# A nanobody on ribosomal protein L7Ae: questions at the interface

The target is ribosomal protein L7Ae from Shuttleworthia.

Target sequence: MNRVLQFLGLCARGRHVQSGAFSVEKNVKRHRAALVVVAEDASENTKKDFRDMCSYYHTDLRIYGSKISIGHAIGQKMRAVVCVTDRKMAEALCQKIDAESTTE

Starting nanobody, with residues counted straight along the chain: QVQLVESGGGLVQPGGSLRLSCVDSRSISNVILANWYRQAPGKERELVAALILDTNPEYADSVKGRFTISRDNAKNTVYLQMRDLKPEDTAVYYCNLLDIETFEFTPWGQGTQVTVSS

Modelled complex:
């Protein structure tokens, strides 16, 4: 499991992750989500819905990983959408995702 | 050069208490995960307690309810408060810390010996 997914798993162990489209939507709309992560293999409708929602609510969003890899990282089978609710952890996760993109 | 020092161990009778300390010469304000491990003679090192940020401690079943992990950023110290100690808690105790920026654990220190015997 790579460093991004290991860090996401740590966030989940700290109870700073919510998962599933319904729960993440609720947290975004209540300004409790500091970062939304959508799996790369999520449906195009899901990606569009959360991209639009996060833009409206001014919430950071990243497209990263797969439903299986995200699910596994947080102790679940599959998850298309998760959010990180702690601001410090969310910022660090963004930086790790962005650093991975520049080293590809 | 030693960056992390465990202390607070000693000889104690069953039912006794000890508080272990893990001190880093560097600031621990960037530490997101603190772990305490122990290793009894002839056994593998096992995780005893973990603290994620400063809010969600996790414990091995064998110590749950008896041990408490905490941290004091001002003193650059992570603690393991042990109560109701039992002979099976006898081990060398180690800590390691995970930094949020580097995402690397500290090297193992020398550990601190805890001996529980009558």
């Amino acid at each position: 499991m790579n460093r991004v997914l290991q860090f996401l798993g740590l966030c989940a162990r700290g109870r700073h992750v919510q998962s599933g489209a319904f729960s993440v939507e609720k947290n975004v709309k209540r300004h409790r989500a500091a970062l939304v992560v959508v799996a790369e293999d999520a449906s195009e409708n899901t990606k569009k819905d959360f991209r639009d929602m996060c833009s409206y609510y001014h919430t950071d969003l990243r497209i990263y990983g797969s439903k299986i890899s995200i699910g596994h990282a947080i102790g679940q089978k599959m998850r298309a959408v998760v959010c990180v609710t702690d601001r410090k952890m969310a910022e660090a996760l963004c930086q790790k995702i962005d650093a991975e993109s520049t080293t590809e | 050069q030693v960056q992390l020092v465990e202390s607070g161990g000693g000889l104690v009778q069953p039912g006794g208490s000890l508080r272990l300390s893990c001190v880093d010469s560097r600031s621990i304000s960037n530490v997101i995960l603190a772990n305490w491990y122990r290793q009894a003679p002839g056994k593998e090192r096992e995780l005893v307690a973990a603290l994620i940020l400063d809010t969600n401690p996790e414990y091995a079943d064998s110590v749950k309810g008896r041990f408490t992990i905490s941290r004091d950023n001002a003193k650059n110290t992570v603690y393991l408060q042990m109560r109701d100690l039992k002979p099976e808690d006898t081990a060398v105790y180690y800590c390691n810390l995970l930094d949020i920026e580097t995402f690397e654990f500290t090297p193992w220190g020398q550990g601190t010996q805890v001996t529980v015997s009558s």

Every structure and every outcome below is computed; nothing here has been measured in an experiment.

## The first and second binder loops

Problem: Does Ser29Asn strengthen the binding of the binder to the target? Position 29 sits in the binder's first loop (CDR1), and the starting design is the template.

Solution: No, predicted binding stays about the same, and the template keeps Ser29. The mutation trades a small polar side chain for a somewhat larger polar one. Neither version is placed on the target with any confidence, so there are no dependable contacts to compare, and the flat result has no structural explanation.

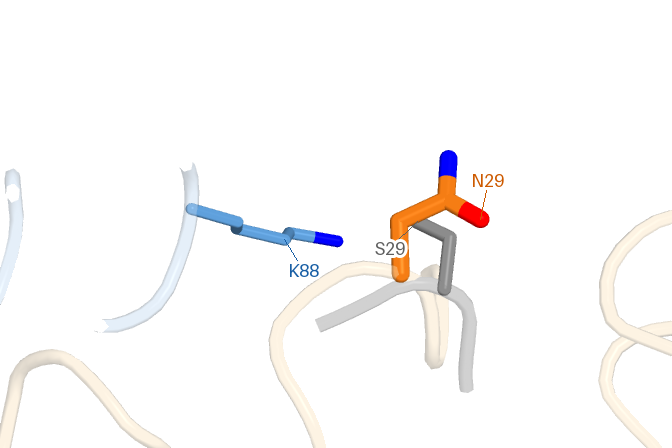
Close-up of Ser29Asn, with the old side chain in gray, the new one in orange and target residue Lys88 in blue. Each close-up shows one of several predicted models, with close polar atoms joined by dashes; a bond that most other predictions lack is treated as absent in the text.

Problem: Give me a call on Glu58Asp: keep, cut, or indifferent? Position 58 lies in the binder's second loop (CDR2).

Solution: Cut; binding is predicted to worsen, and Glu58 stays in the template. Both side chains carry a negative charge, but aspartate is shorter by one carbon. That shorter reach may matter, though this is only an inference: the binder still has no reliable placement with either residue, so no contact can be shown to be lost.

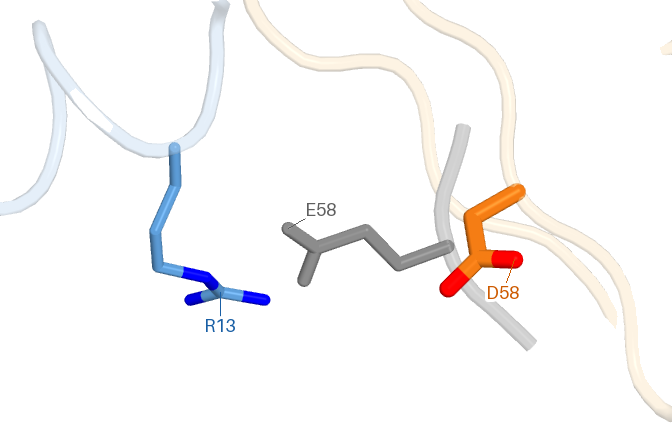
Close-up of Glu58Asp, with target residue Arg13.

Problem: Would Asn56Tyr make the binder better? This mutation is also in the second loop, two residues before Glu58.

Solution: Probably, yes; the variant is predicted to bind better and becomes the new template. With Asn56 there is no trustworthy contact to describe. With Tyr56 a defined one appears: the side chain rests against the target's Arg13, Gly14 and Arg15, where a helix runs into a loop, and it hydrogen-bonds to Arg15. The likely benefit is a steady foothold on this patch, from a residue that can both pack and hydrogen-bond.

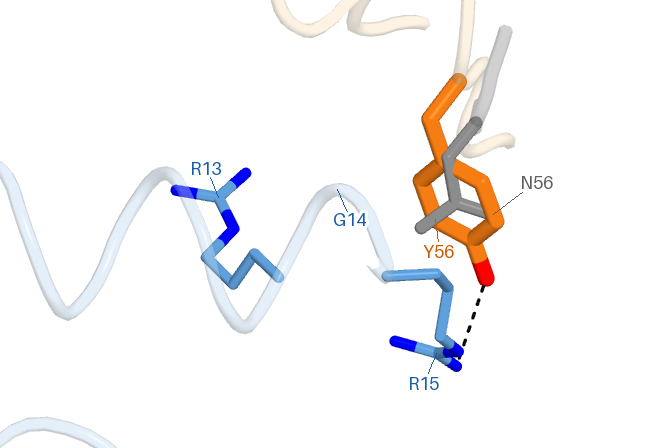
Close-up of Asn56Tyr, with target residues Arg13, Gly14 and Arg15.

## The third loop meets a target helix

Problem: Does Glu101Trp weaken or strengthen binding to the target? Position 101 is in the binder's third loop (CDR3), and the template now carries Tyr56.

Solution: It strengthens predicted binding by a large margin, and Trp101 joins the template. Glu101 makes only a marginal contact with the target's Lys96. Trp101 lies against Glu91 and Ala92 on the same helix, while its backbone hydrogen-bonds to Lys96. A broad aromatic side chain probably covers this surface better than a small charged one.

The rest of the interface shifts too. Binder Asn30 gains a hydrogen bond to Lys88, Leu33 now packs on Leu10, and the backbone of Phe103 hydrogen-bonds to Arg3; Thr55 loses its hydrogen bond to His16. The gain may therefore owe something to these changes as well as to the tryptophan's own contacts.

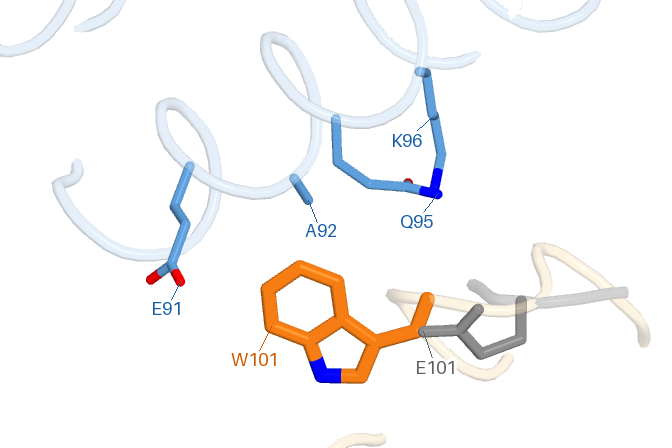
Close-up of Glu101Trp, with target residues Glu91, Ala92, Gln95 and Lys96.

## Around the greasy center and its rim

Problem: Does Ile32Arg strengthen the binding of the binder to the target? Position 32 is in the first loop.

Solution: No, predicted binding gets much weaker, and the template keeps Ile32. The isoleucine nestles against Phe7, Leu10 and Met89 of the target, all hydrophobic. With Arg32 the prediction no longer gives a dependable placement at all. A likely reason is that a charged side chain is costly to bury among greasy neighbors.

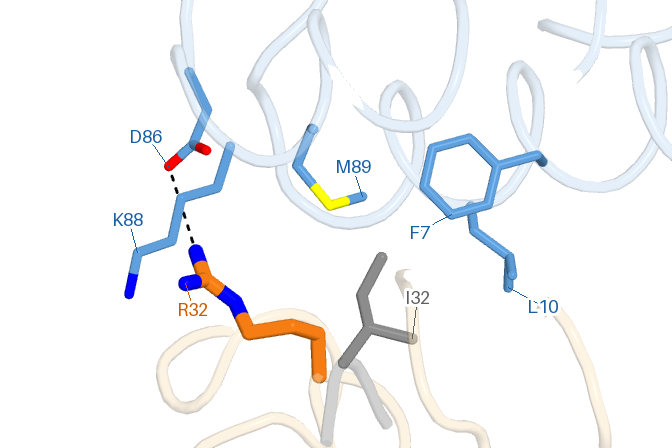
Close-up of Ile32Arg, with target residues Phe7, Leu10, Asp86, Lys88 and Met89.

Problem: Give me a call on Leu53Phe: keep, cut, or indifferent? Position 53 is in the second loop.

Solution: Cut; binding is predicted to worsen, so Leu53 remains. Phe53 touches the same two target residues as leucine did, His16 and Met89. The change shows up next door, where binder Tyr56 no longer packs on Arg13 and Gly14. The larger ring may crowd this part of the loop, so that one residue holds its place at a neighbor's expense.

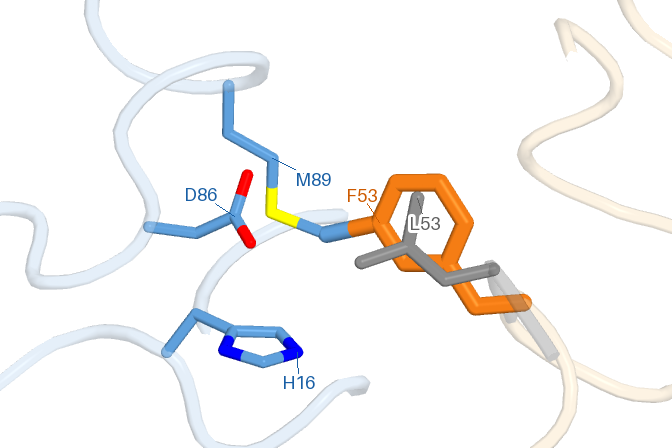
Close-up of Leu53Phe, with target residues His16, Asp86 and Met89.

Problem: Would Asn30Gly make the binder better? Position 30 belongs to the first loop.

Solution: Probably not; it looks far worse, and Asn30 stays. In the template, Asn30 hydrogen-bonds to the target's Lys88. Glycine has no side chain with which to replace that bond, and the variant loses its confident placement on the target. The missing polar partner for Lys88 is the likeliest cause, although a pose this uncertain cannot confirm it.

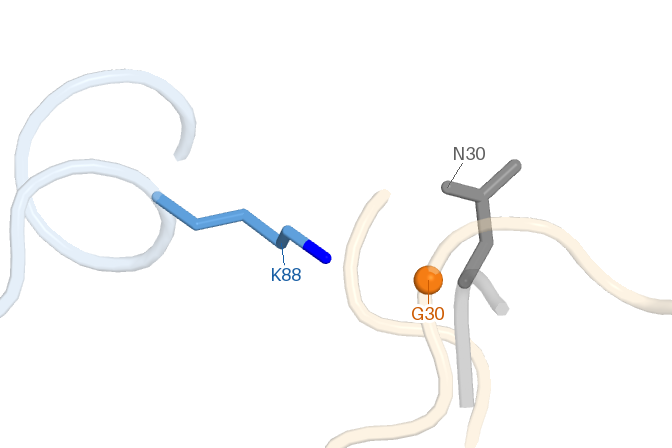
Close-up of Asn30Gly, with target residue Lys88.

Problem: Does Ile52Ser weaken or strengthen binding to the target? Position 52 sits in the second loop, beside Leu53.

Solution: It weakens predicted binding severely, and the template keeps Ile52. The isoleucine packs on Leu10, Arg13 and Gly14 of the target, bridging its greasy center and the Arg13 patch. Serine is smaller and polar, so it probably cannot fill that place, and here too the predicted pose ceases to be dependable.

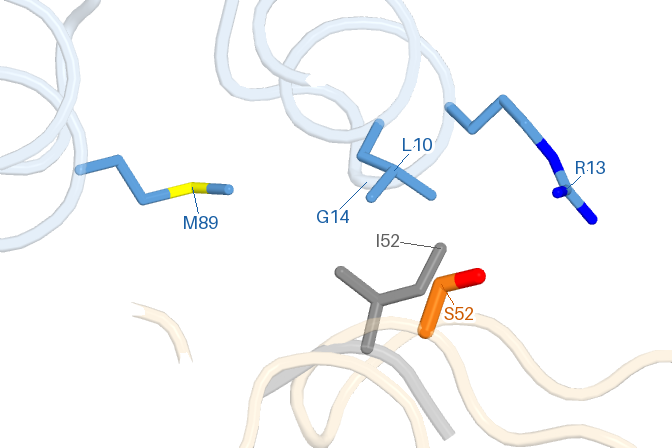
Close-up of Ile52Ser, with target residues Leu10, Arg13, Gly14 and Met89.

## Fine fit in the third and second loops

Problem: Does Ile100Val strengthen the binding of the binder to the target? Position 100 is in the third loop, just before Trp101.

Solution: No, predicted binding gets weaker, and Ile100 stays. Isoleucine packs on Phe7, Lys88 and Ala92, and its backbone hydrogen-bonds to Lys96. Valine keeps the backbone bond and the packing on Phe7 and Lys88, but loses Ala92. It is one carbon smaller, which plausibly leaves this spot less well filled.

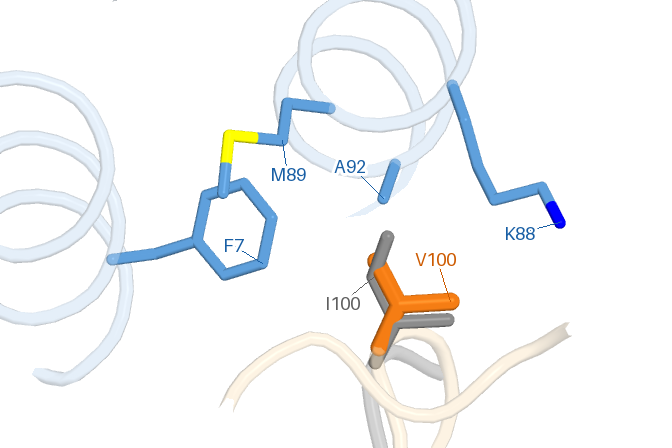
Close-up of Ile100Val, with target residues Phe7, Lys88, Met89 and Ala92.

Problem: Give me a call on Leu53Thr: keep, cut, or indifferent? This returns to position 53, with leucine still in the template.

Solution: Indifferent; predicted binding is flat, and the template keeps Leu53. Threonine is smaller and more polar, and it makes only faint contact with His16 and Met89, where leucine packs properly. Since most of that contact can go at no predicted cost, leucine's packing here probably contributes little. That also fits the phenylalanine result, where the visible loss was at Tyr56.

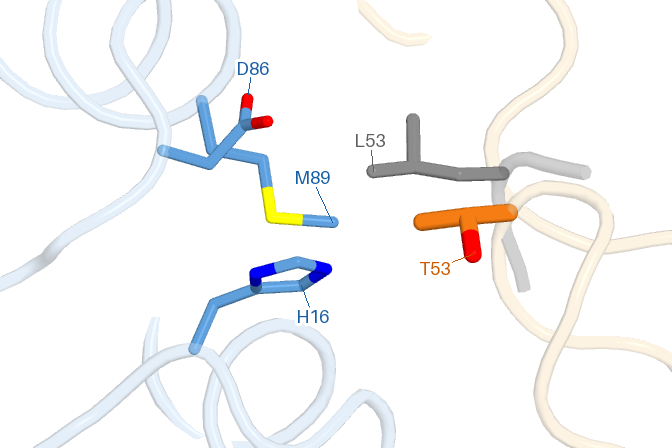
Close-up of Leu53Thr, with target residues His16, Asp86 and Met89.

Problem: Would Phe103Leu make the binder better? Position 103 is in the third loop.

Solution: Probably not; it looks worse, and Phe103 remains. Both residues make the backbone hydrogen bond to Arg3, and both pack on Arg3, Phe7 and Lys96. Only phenylalanine also packs on Gln6. The smaller, non-aromatic leucine likely covers less of the target, which is enough to suggest a cost even with the backbone bond intact.

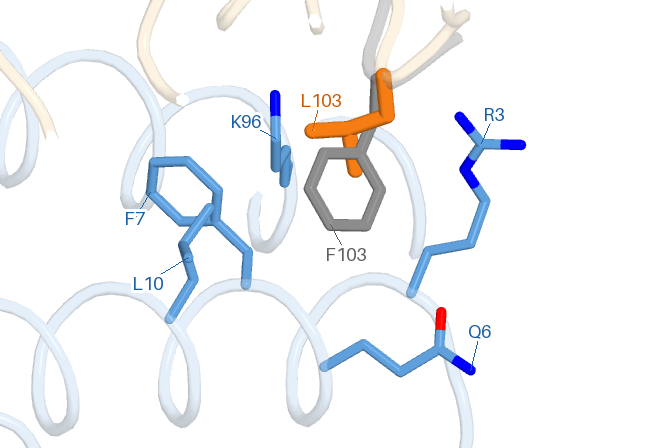
Close-up of Phe103Leu, with target residues Arg3, Gln6, Phe7, Leu10 and Lys96.

Problem: Does Ile100Leu weaken or strengthen binding to the target? Leucine has the same number of atoms as isoleucine, branched differently.

Solution: It weakens predicted binding, and the template keeps Ile100. Leu100 retains every listed contact of its own: Phe7, Lys88, Ala92 and the backbone hydrogen bond to Lys96. What disappears is the hydrogen bond from binder Asn30 to Lys88. Side-chain shape, as well as size, may therefore matter at position 100, with the effect felt by a neighbor.

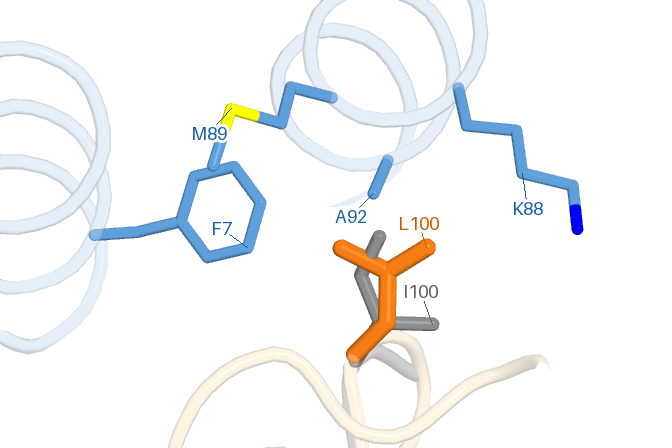
Close-up of Ile100Leu, with target residues Phe7, Lys88, Met89 and Ala92.

## Return to the center and the Arg13 patch

Problem: Does Ile32Val strengthen the binding of the binder to the target? Position 32 comes up again, this time with a smaller hydrophobic residue.

Solution: Yes, it strengthens predicted binding, and Val32 enters the template. The contacts do not explain why. Ile32 packs on Phe7, Leu10 and Met89, whereas Val32 keeps only Leu10. The safe reading is that a slightly smaller greasy side chain is welcome here, while the charged arginine was not.

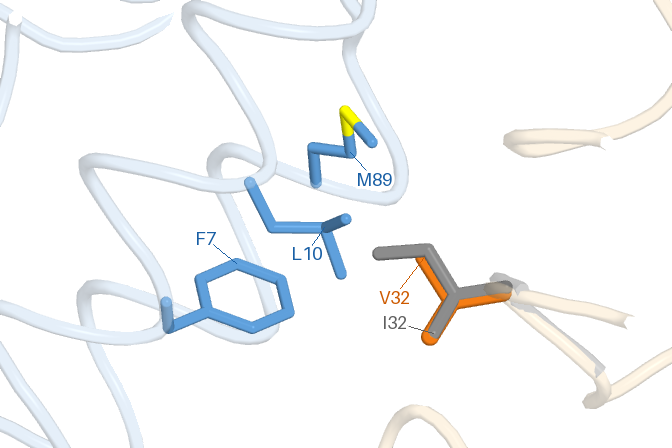
Close-up of Ile32Val, with target residues Phe7, Leu10 and Met89.

Problem: Give me a call on Tyr56Thr: keep, cut, or indifferent? The template now holds Val32, Tyr56 and Trp101.

Solution: Indifferent; predicted binding is flat, and Tyr56 stays. Tyrosine packs on Arg13, Gly14 and Arg15 and hydrogen-bonds to Arg15. Threonine packs on Gly14 alone, but its side chain hydrogen-bonds to that residue's backbone. The new bond may make up for the lost packing, which suggests that this position does not strictly need an aromatic ring.

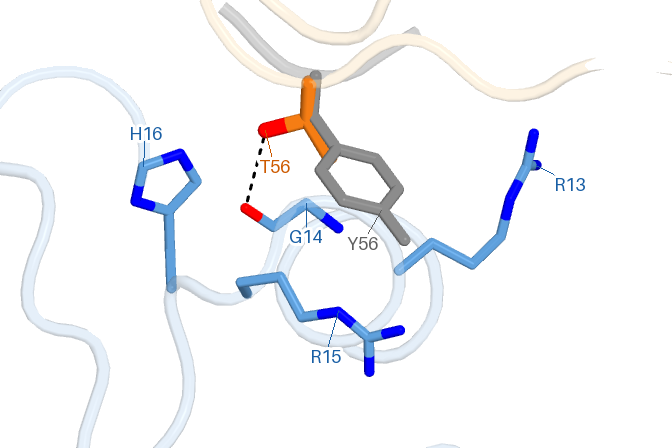
Close-up of Tyr56Thr, with target residues Arg13, Gly14, Arg15 and His16.

Problem: Would Ile100Tyr make the binder better? In the current template, Ile100 packs on Met89 as well as Phe7, Lys88 and Ala92.

Solution: Probably not; it looks far worse, and Ile100 stays. Tyr100 packs on Phe7 only, and the backbone hydrogen bond to Lys96 is gone. Elsewhere, Asn30 loses its bond to Lys88, Leu33 its packing on Leu10, and Leu53 its packing on His16. New packing by Val32 on Phe7, Glu58 on Arg13 and Phe103 on Leu10 does not compensate. The bulky ring is probably too large for this spot.

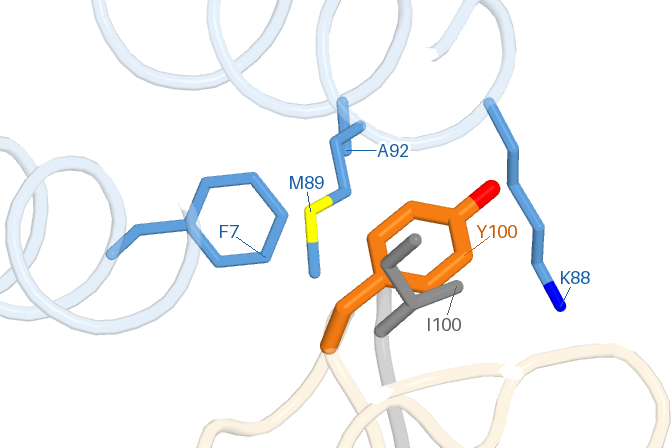
Close-up of Ile100Tyr, with target residues Phe7, Lys88, Met89 and Ala92.

Problem: Does Glu58Gly weaken or strengthen binding to the target? Position 58 can now be judged in a well-defined pose.

Solution: It weakens predicted binding, and the template keeps Glu58. Glutamate forms a salt bridge with the target's Arg13; glycine, with no side chain, makes no lasting contact. Losing that pairing of opposite charges is the likely cause.

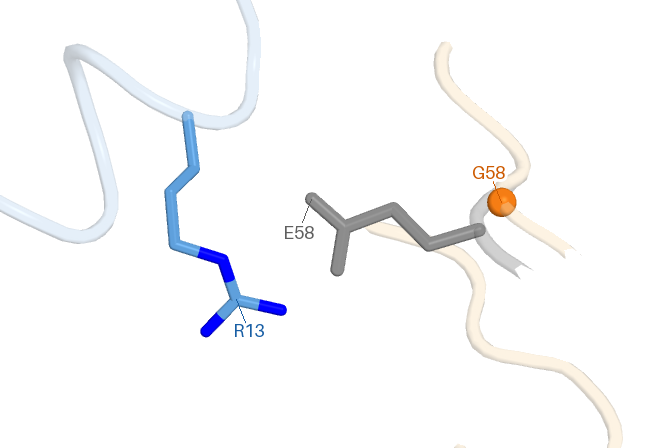
Close-up of Glu58Gly, with target residue Arg13.

## The whole interface

The best design overall is the template carrying Asn56Tyr, Glu101Trp and Ile32Val, predicted to bind far better than the starting nanobody.

Final sequence: QVQLVESGGGLVQPGGSLRLSCVDSRSISNVVLANWYRQAPGKERELVAALILDTYPEYADSVKGRFTISRDNAKNTVYLQMRDLKPEDTAVYYCNLLDIWTFEFTPWGQGTQVTVSS

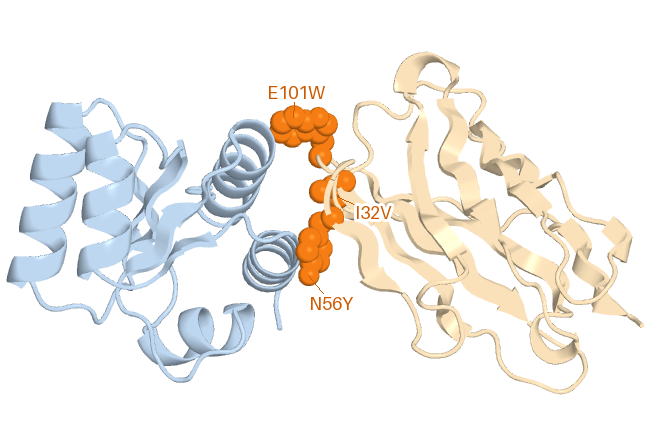
The whole final complex, target in pale blue and binder in pale orange, with the side chains that differ from the start as orange spheres.

## What this target wants from a binder

The predictions favor a greasy center with polar contacts around it. At the center, position 52 favors isoleucine over small, polar serine, and position 32 favors a compact hydrophobic residue, valine over isoleucine, with arginine to be avoided. Position 100 is the most exacting: valine, leucine and tyrosine all look worse than isoleucine.

Along the target's Lys88 to Lys96 helix, the predictions favor tryptophan at 101 over glutamate, though neighboring contacts changed with it. Phenylalanine at 103 is preferred to leucine, and asparagine at 30 to glycine, probably for its bond to Lys88.

At the Arg13 patch, position 58 favors glutamate: glycine drops the charge, and the shorter aspartate also looked worse, though without a clear pose to say why. Position 56 does well with tyrosine or threonine, each able to hydrogen-bond there. Position 53 tolerates leucine or threonine but not the bulk of phenylalanine. Position 29 accepted serine or asparagine equally, but that comparison came before any reliable pose, so it teaches little.